Side-chain swaps in a minibinder against a Bacteroidales TIR domain

The target was a TIR domain-containing protein from Bacteroidales, and the sequence used may represent one domain of it. The site was a mostly helical surface with aromatic, aliphatic and charged side chains.

Target sequence: MALNRFYLTENSIAQRSGLCIFISHQKRDSDTAKKIADYFITSGIDVYFDEYDTKIDRTKPYSVVSAIKTGIRNSTHMLCLLSQNALDSKWIPWEVGYGYDRTTVVGLTLKEISQSVLPEYLQIVPILRGTKSLNNFISNVLKRDESTLINERKLFSAYQSQHPLDSVLNWQL

Starting minibinder, 72 residues: DDDDDDVRDLARSMLRFLEFLLANAGNRRQQRSIYRAFREQMEDFFDDFDDDDDDDFFKELDKIFERFIKRQ

In silico complex, binder last:
């Protein structure tokens, strides 16, 4: 059963293998990030996600660096949540620049974010734009057919009219 | 262990990232646009630090960009 590895002890984390998504997000995006974390967990993918923003003091750059290093060390992929809050922060180029050669980095744009406002240096990062691209990503990293995951109730169709991520992600992108 | 090691890791990572971005740009115009946007972001970032190493960082950043420009 998939879980959030953030709440495990270091010994328990070290004994756990397999896919783990580090969700990098701004404090103001915690509710949205939790919905996305729950979607990964339902699909069978562990997350590394500080639900209560207990580690990162954004006024202390070294705290942010340490949190990013720890998240990358404890995961297989880094998902950069691209909200307006994230784009207003100074940290996206650092997160991507630190992560791109240490882990698999992907971005996920929220509903309000147009592709045209993304900084040019994000062009080389795979960007998930909505529920369809998120499902494709999950299918690819699990190496399992999307239809099989939907039949097992581990994934929701990007074409259904009531999707659990409708409030935060673009439909069918 | 200490804050100086973290700053050096950050600086090295950013220099490698710029080099990667410039190597993967499709043309000179895109290389210049990437460099300008990247440099502005790094200046904004280092404004929040009181760190003596930022002058050396920007010198290295400029050397990387000039290397790509001079290959024409």
């Amino acid at each position: 059963m998939a879980l959030n590895r953030f709440y495990l002890t270091e010994n328990s984390i070290a004994q756990r293998s397999g896919l783990c998504i580090f969700i990098s997000h701004q404090k103001r995006d915690s509710d949205t990030a939790k919905k996305i974390a729950d979607y990964f967990i339902t699909s069978g993918i562990d997350v590394y996600f500080d639900e209560y923003d207990t580690k990162i003091d954004r006024t202390k750059p070294y705290s942010v660096v340490s949190a990013i290093k720890t998240g990358i060390r404890n995961s297989t992929h880094m998902l950069c949540l691209l909200s307006q809050n994230a784009l207003d922060s100074k940290w996206i180029p650092w997160e991507v620049g630190y992560g791109y050669d240490r882990t698999t980095v992907v971005g996920l744009t929220l509903k309000e974010i147009s592709q045209s406002v993304l900084p040019e240096y994000l062009q080389i990062v795979p960007i998930l734009r909505g529920t369809k691209s998120l499902n494709n990503f999950i299918s690819n990293v699990l190496k399992r057919d999307e239809s099989t995951l939907i039949n097992e109730r581990k994934l929701f169709s990007a074409y259904q009219s009531q999707h659990p991520l409708d409030s935060v992600l673009n439909w069918q992108l | 262990d200490d804050d100086d090691d973290d700053v050096r890791d950050l600086a090295r990572s950013m220099l490698r990232f710029l080099e990667f971005l410039l190597a993967n740009a499709g043309n000179r115009r895109q290389q210049r646009s990437i460099y300008r946007a990247f440099r502005e972001q790094m200046e904004d970032f280092f404004d929040d630090f009181d760190d003596d190493d930022d002058d050396d960082f920007f010198k290295e950043l400029d050397k990387i960009f000039e290397r790509f420009i001079k290959r024409q």

The binder faced the site mainly with its first two helices. Each trial made one swap in the running best, which at first was the starting design. All structures and effects on binding were computed judgments about a modelled interface, and none was measured.

Trial 1 made D48E in the binder's second helix, where Asp48 formed a salt bridge with target Lys90. In the prediction, the variant looked like neither a better nor a worse binder than the running best. Glu48 kept the bridge and also lay against the lysine, so retaining the charge apparently sufficed in this setting. The swap was not kept.

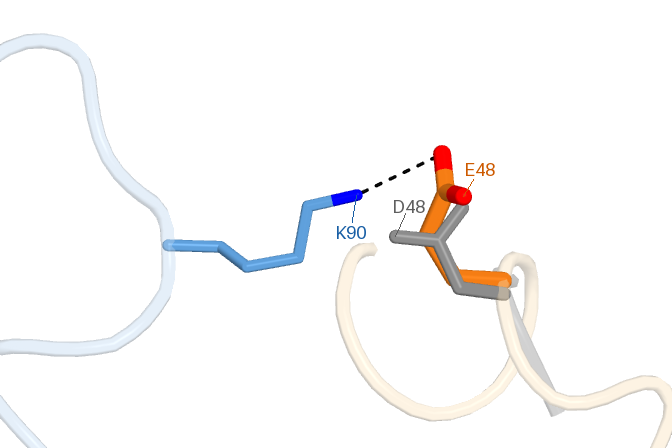
D48E beside target Lys90, with the old side chain in gray, the new one in orange and the target in blue. Dashes in these pictures mark polar contacts in a single prediction; the description keeps to bonds found in a majority of the models.

Trial 2 made L21A in the first helix, where Leu21 rested against target Tyr121 and Ile124. The variant was predicted to bind the target worse. Ala21 reached only Ile124, and new contacts from binder Ser33 and Ile34 around target Glu120 and Tyr121 seemingly could not replace the lost nonpolar bulk. Leucine stayed.

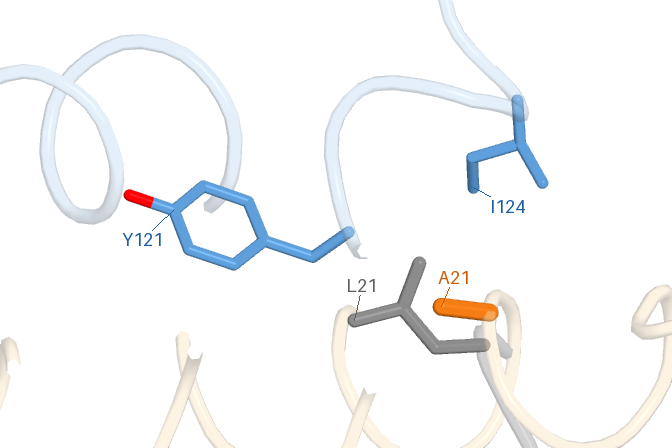
L21A with target Tyr121 and Ile124.

Trial 3 made F17L one turn earlier, where the ring of Phe17 covered target Val96, Gly97, Tyr100 and Ile124. It seemed from the model that this variant bound less strongly than the running best. Leu17 held on to Val96 and Gly97 but lost the other two, suggesting that this patch needs the reach of an aromatic ring. The swap was dropped.

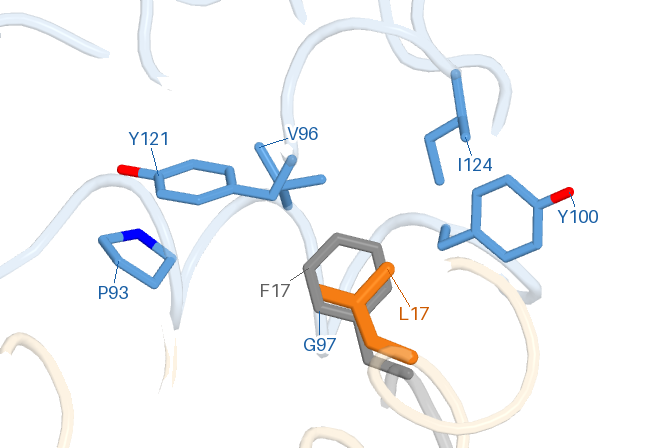
F17L among target Val96, Gly97, Tyr100 and Ile124.

Trial 4 made R16E in the first helix. Arg16 had a salt bridge to target Asp101 and a backbone hydrogen bond with Tyr100, while sitting near the like charge of Arg102. The variant was computed to be a far weaker binder than the running best and was discarded. It could not be placed reliably on the target. Reversing the charge plausibly turned attraction to Asp101 into repulsion, outweighing any benefit near Arg102.

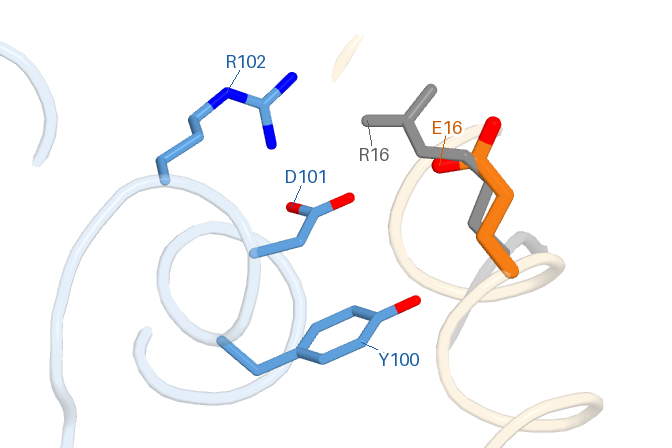
R16E with target Tyr100, Asp101 and Arg102.

Trial 5 made D3E near the start of the first helix, where Asp3 leaned on target Tyr62. Predicted binding under D3E was preserved. Glu3 touched the same tyrosine with the same charge, and an extra methylene probably mattered little at the end of a helix. The running best did not change.

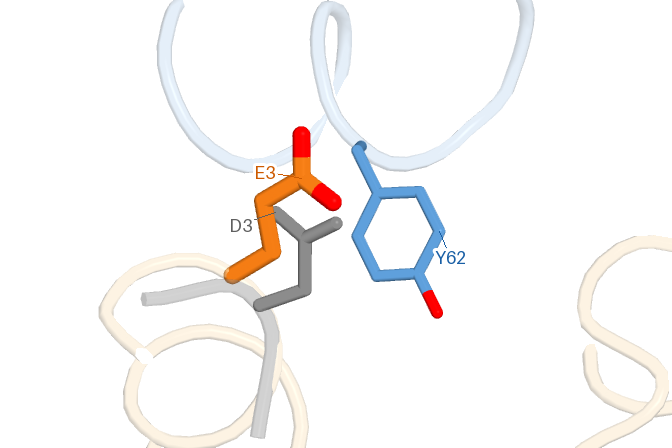
D3E next to target Tyr62.

Trial 6 made L10M in the first helix, where Leu10 contacted target Trp94. The variant's computed affinity roughly matched that of the running best. Met10 touched target Val65 and Tyr98 as well as Trp94. Flexible, nonpolar methionine appeared to be a fair substitute for leucine, but its wider contacts brought no clear gain, and it was not adopted.

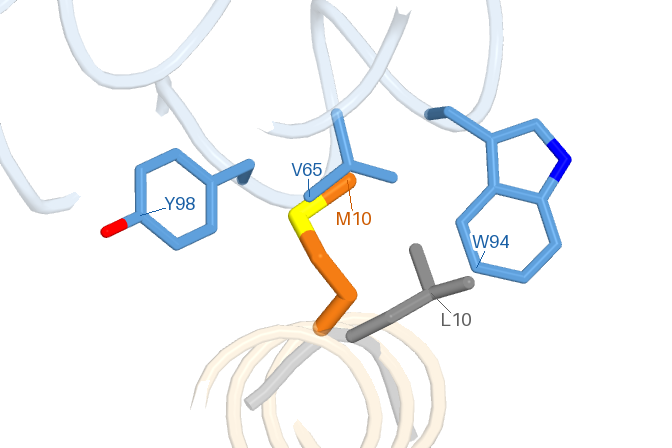
L10M with target Val65, Trp94 and Tyr98.

Trial 7 made F45A in the second helix, where Phe45 lay against target Trp91 and Trp94. As modelled, the variant looked no better and no worse than the running best. Ala45 touched target Lys90 and Trp94, and binder Ile34 picked up target Glu120. The ring seemed to offer little net benefit in this design, though the contacts did not show why. Phe45 remained.

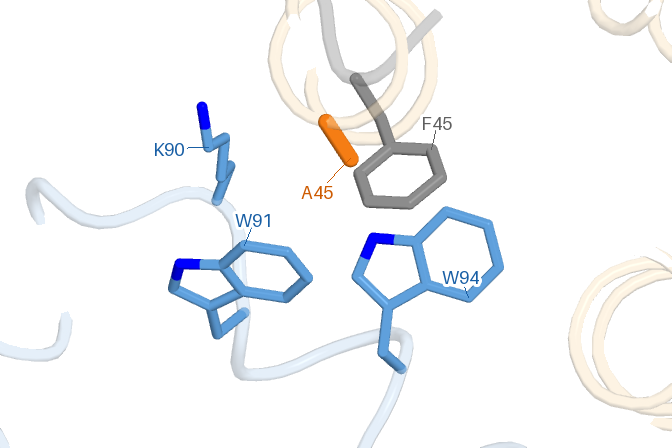
F45A with target Lys90, Trp91 and Trp94.

Trial 8 made Q41L in the second helix, where Gln41 sat against target Pro93 and Tyr121. The variant was predicted to bind the target far better, and it became the running best. Leu41 touched only Pro93. Elsewhere, binder Asp4 gained a hydrogen bond to target Tyr62 and binder Phe49 reached target Val65, while binder Met14 and Met42 lost target Gly97 and Pro93, respectively. Burying a polar amide without a hydrogen-bond partner is costly, so a likely explanation is that leucine suited the nonpolar proline ring better than glutamine had.

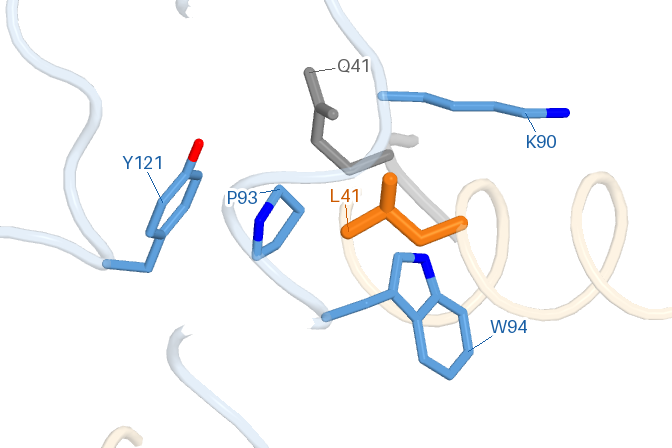
Q41L among target Lys90, Pro93, Trp94 and Tyr121.

Trial 9 made D48E in the Q41L design, where Asp48 touched target Pro61 and paired with Lys90. The model suggested that this variant bound less strongly than the running best, so it was set aside. Glu48 retained both interactions and added packing against Lys90. The contacts did not explain why a swap that had been neutral now carried a cost.

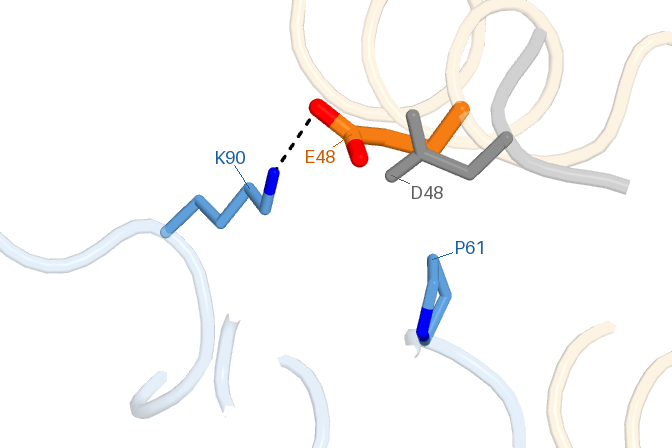
D48E with target Pro61 and Lys90.

Trial 10 made F45A in the Q41L design, where Phe45 contacted target Val65, Trp91 and Trp94. This variant was predicted to be a much weaker binder than the running best and was rejected. Ala45 kept only Trp94, although binder Met14, Ile34 and Phe46 gained contacts. Perhaps Leu41, one turn away, had settled the helix into a position that relied on the ring. Together with trial 7, this showed that a swap's predicted effect can depend on the rest of the design.

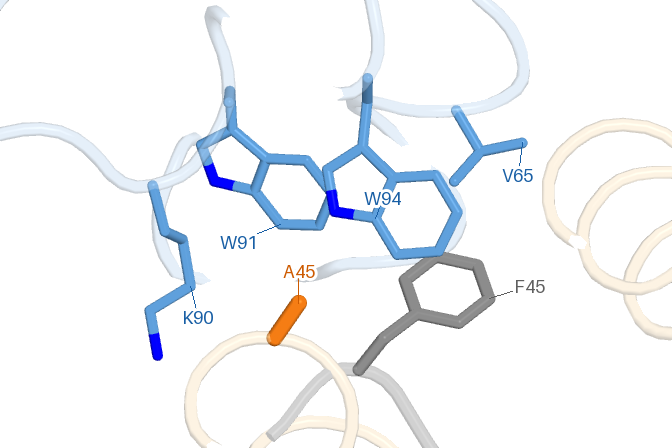
F45A with target Val65, Lys90, Trp91 and Trp94.

Trial 11 made L10V, with Leu10 now nestled against target Val65, Trp94 and Tyr98. Modelled binding under L10V was severely impaired. Val10 reached only Trp94. Binder Met14 also shifted from target Pro93 to Gly97, and binder Asp9 gained a hydrogen bond to target Tyr98. Valine is shorter than leucine and branches next to the backbone, so it probably both filled the space poorly and suited the helix less. Leucine was retained.

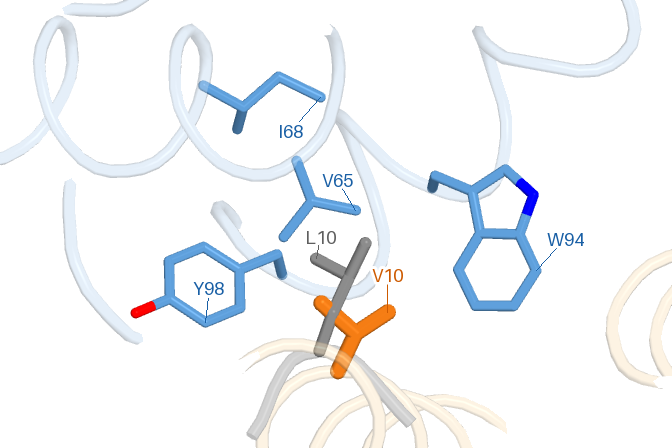
L10V among target Val65, Ile68, Trp94 and Tyr98.

Trial 12 made D4L early in the first helix, where Asp4 was hydrogen-bonded to target Tyr62. Expected affinity was about level with the running best, which stayed as it was. Leu4 only grazed the tyrosine. The lost hydrogen bond was apparently worth little, making it an unlikely source of the gain predicted for Q41L.

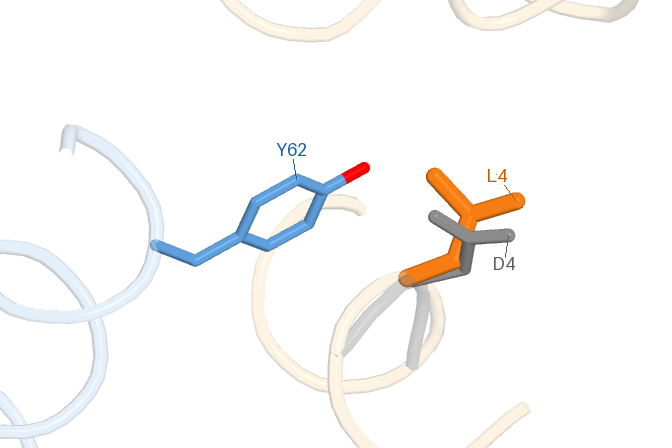
D4L next to target Tyr62.

Trial 13 made L10I, replacing the leucine that lay against target Val65, Trp94 and Tyr98 with its isomer. In the prediction, the variant looked like a far worse binder than the running best, and it was not kept. Ile10 touched the same residues, while target Val65 gained binder Asp6 and lost binder Phe49. These contacts hardly explained so large a drop. Isoleucine shares valine's branch at the beta carbon, which leucine and methionine lack, so shape or lower helix propensity may have been responsible.

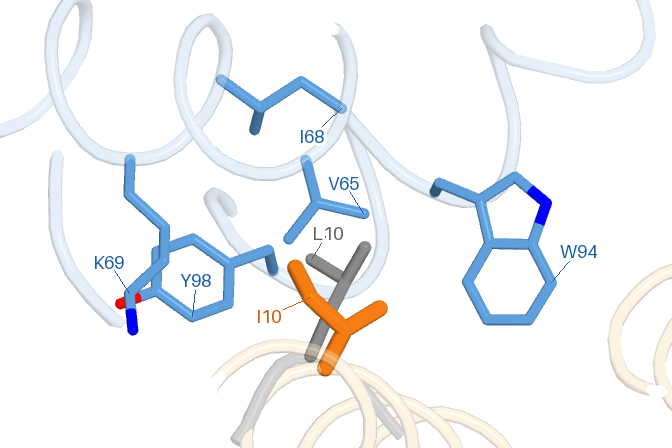
L10I among target Val65, Ile68, Lys69, Trp94 and Tyr98.

Trial 14 made L10E at the same leucine, facing target Val65, Trp94 and Tyr98. The variant was computed to bind the target far worse and was dropped. No dependable bound arrangement emerged, so there were no new contacts to inspect. A carboxylate would presumably pay heavily for leaving water to enter such a nonpolar patch.

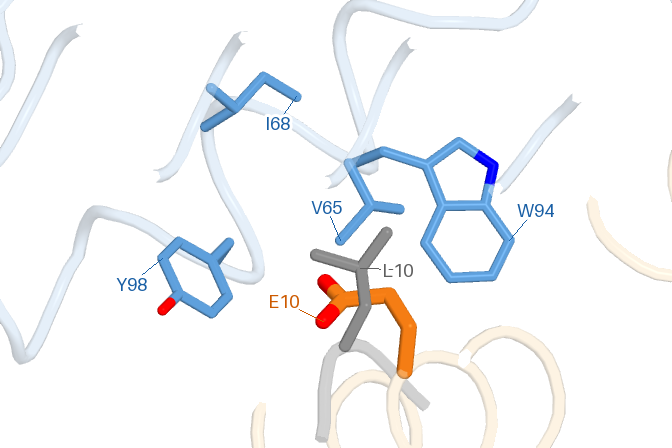
L10E with target Val65, Ile68, Trp94 and Tyr98.

Trial 15 made F17Y in the first helix, where Phe17 now touched target Val96, Gly97, Tyr100, Tyr121 and Ile124. It seemed from the model that the variant bound more strongly than the running best, and F17Y+Q41L was carried forward. Tyr17 preserved those contacts and added a hydrogen bond to the backbone of Tyr121. Binder Leu10 gained target Ile68 and binder Ile34 gained target Glu120 and Gln123, while binder Leu21 lost target Tyr121. Unlike leucine at this position, tyrosine kept the ring, and its hydroxyl probably helped by finding a polar partner within reach.

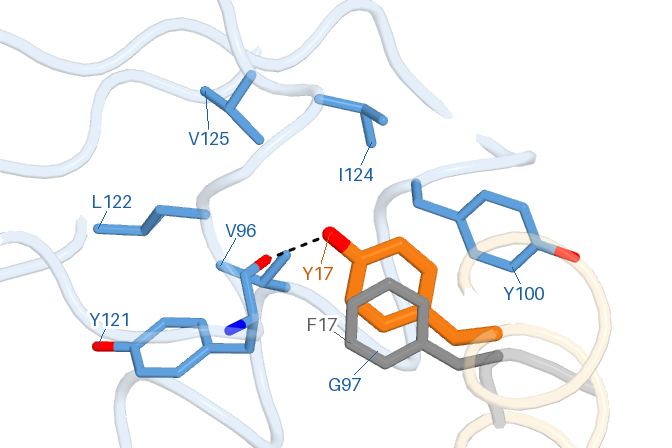
F17Y among target Val96, Gly97, Tyr100, Tyr121 and Ile124.

Trial 16 made M42L in the second helix, where Met42 rested on target Trp94. The variant was essentially no different from the running best in predicted binding. Leu42 met the same tryptophan, suggesting that either medium-sized nonpolar side chain could serve. Methionine stayed.

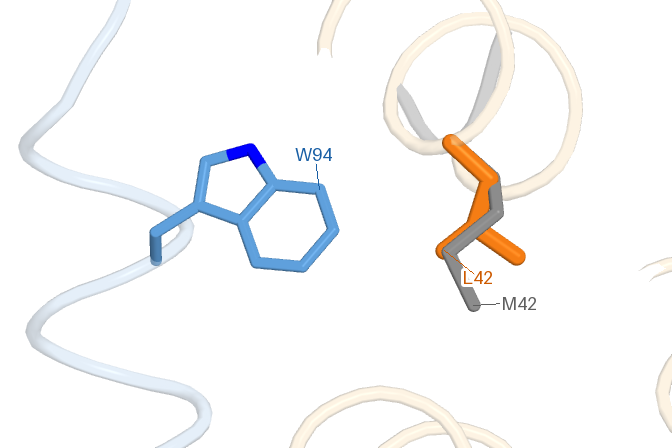
M42L beside target Trp94.

Trial 17 made Q72F at the binder's C-terminus, where Gln72 had no consistent contact with the target. Computed binding under Q72F was about the same, and the swap was not adopted. Phe72 found no lasting partner either, presumably because it lay too far from the site.

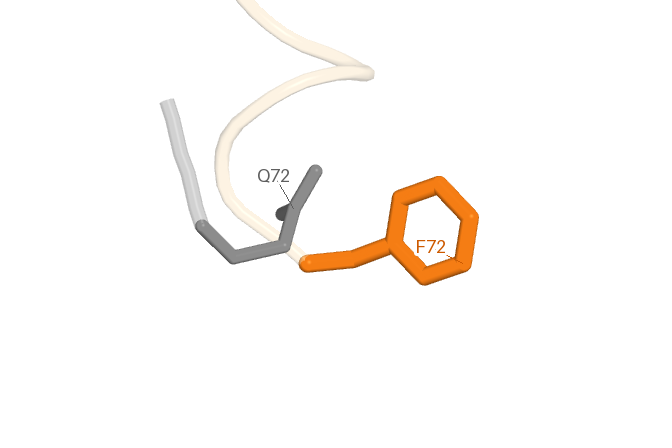
Q72F, with no target residue near enough to be drawn.

Trial 18 made F20H in the first helix, where Phe20 lay against target Tyr100 and Ile124. Predicted affinity approximately matched that of the running best, so Phe20 remained. His20 kept Tyr100, lost Ile124 and formed a hydrogen bond to target Asp101. Binder Leu21 and Asn24 gained target Tyr121 and Ile124, respectively, while binder Arg16 lost its backbone hydrogen bond with target Tyr100 and binder Ile34 lost target Gln123. The gains and losses may simply have cancelled.

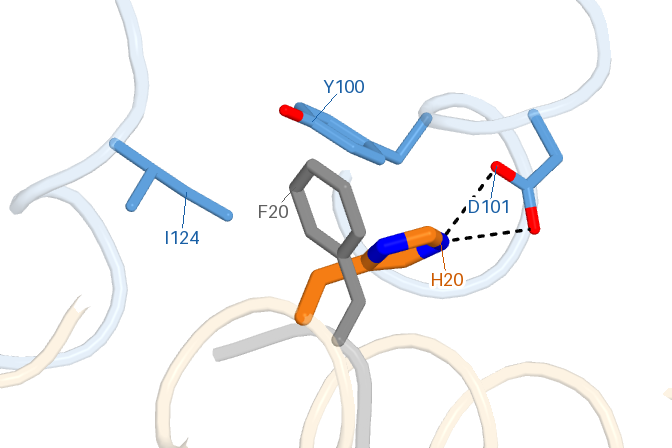
F20H with target Tyr100, Asp101 and Ile124.

The best design overall was F17Y+Q41L. It was predicted to bind far better than the starting design, and its interface was modelled with confidence.

Final sequence: DDDDDDVRDLARSMLRYLEFLLANAGNRRQQRSIYRAFRELMEDFFDDFDDDDDDDFFKELDKIFERFIKRQ

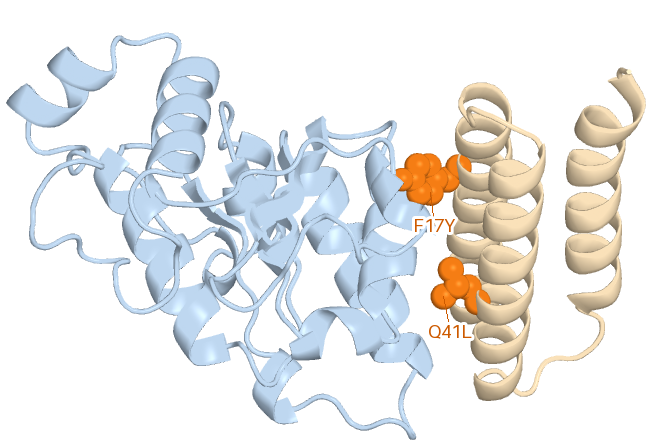
The whole final complex, with the target in pale blue, the binder in pale orange and the side chains changed by F17Y+Q41L as orange spheres.

For this target, the predictions favored a binder that covers the surface around target Pro93 and Trp94 with well-shaped nonpolar side chains. Binder position 41 did much better with leucine than with glutamine against Pro93. Position 17 favored an aromatic ring spanning target Val96, Gly97, Tyr100 and Ile124, best of all a tyrosine that also bonded to the backbone of target Tyr121. Position 10 called for a nonpolar side chain without a beta branch: leucine, or methionine as tested in the starting design. Leucine was preferred over alanine at position 21, and once Leu41 was present, so was phenylalanine at position 45 against the target's Trp91 and Trp94.

Around that core, the predictions favored keeping binder Arg16 opposite target Asp101 and binder Asp48 opposite target Lys90. The swaps tried at binder positions 3, 4, 20, 42 and 72 made little difference. The changes to avoid were a negative charge at position 10 or 16, beta branching at 10, smaller side chains at 17 or 21, and, alongside Leu41, removing the ring at 45 or lengthening the acid at 48.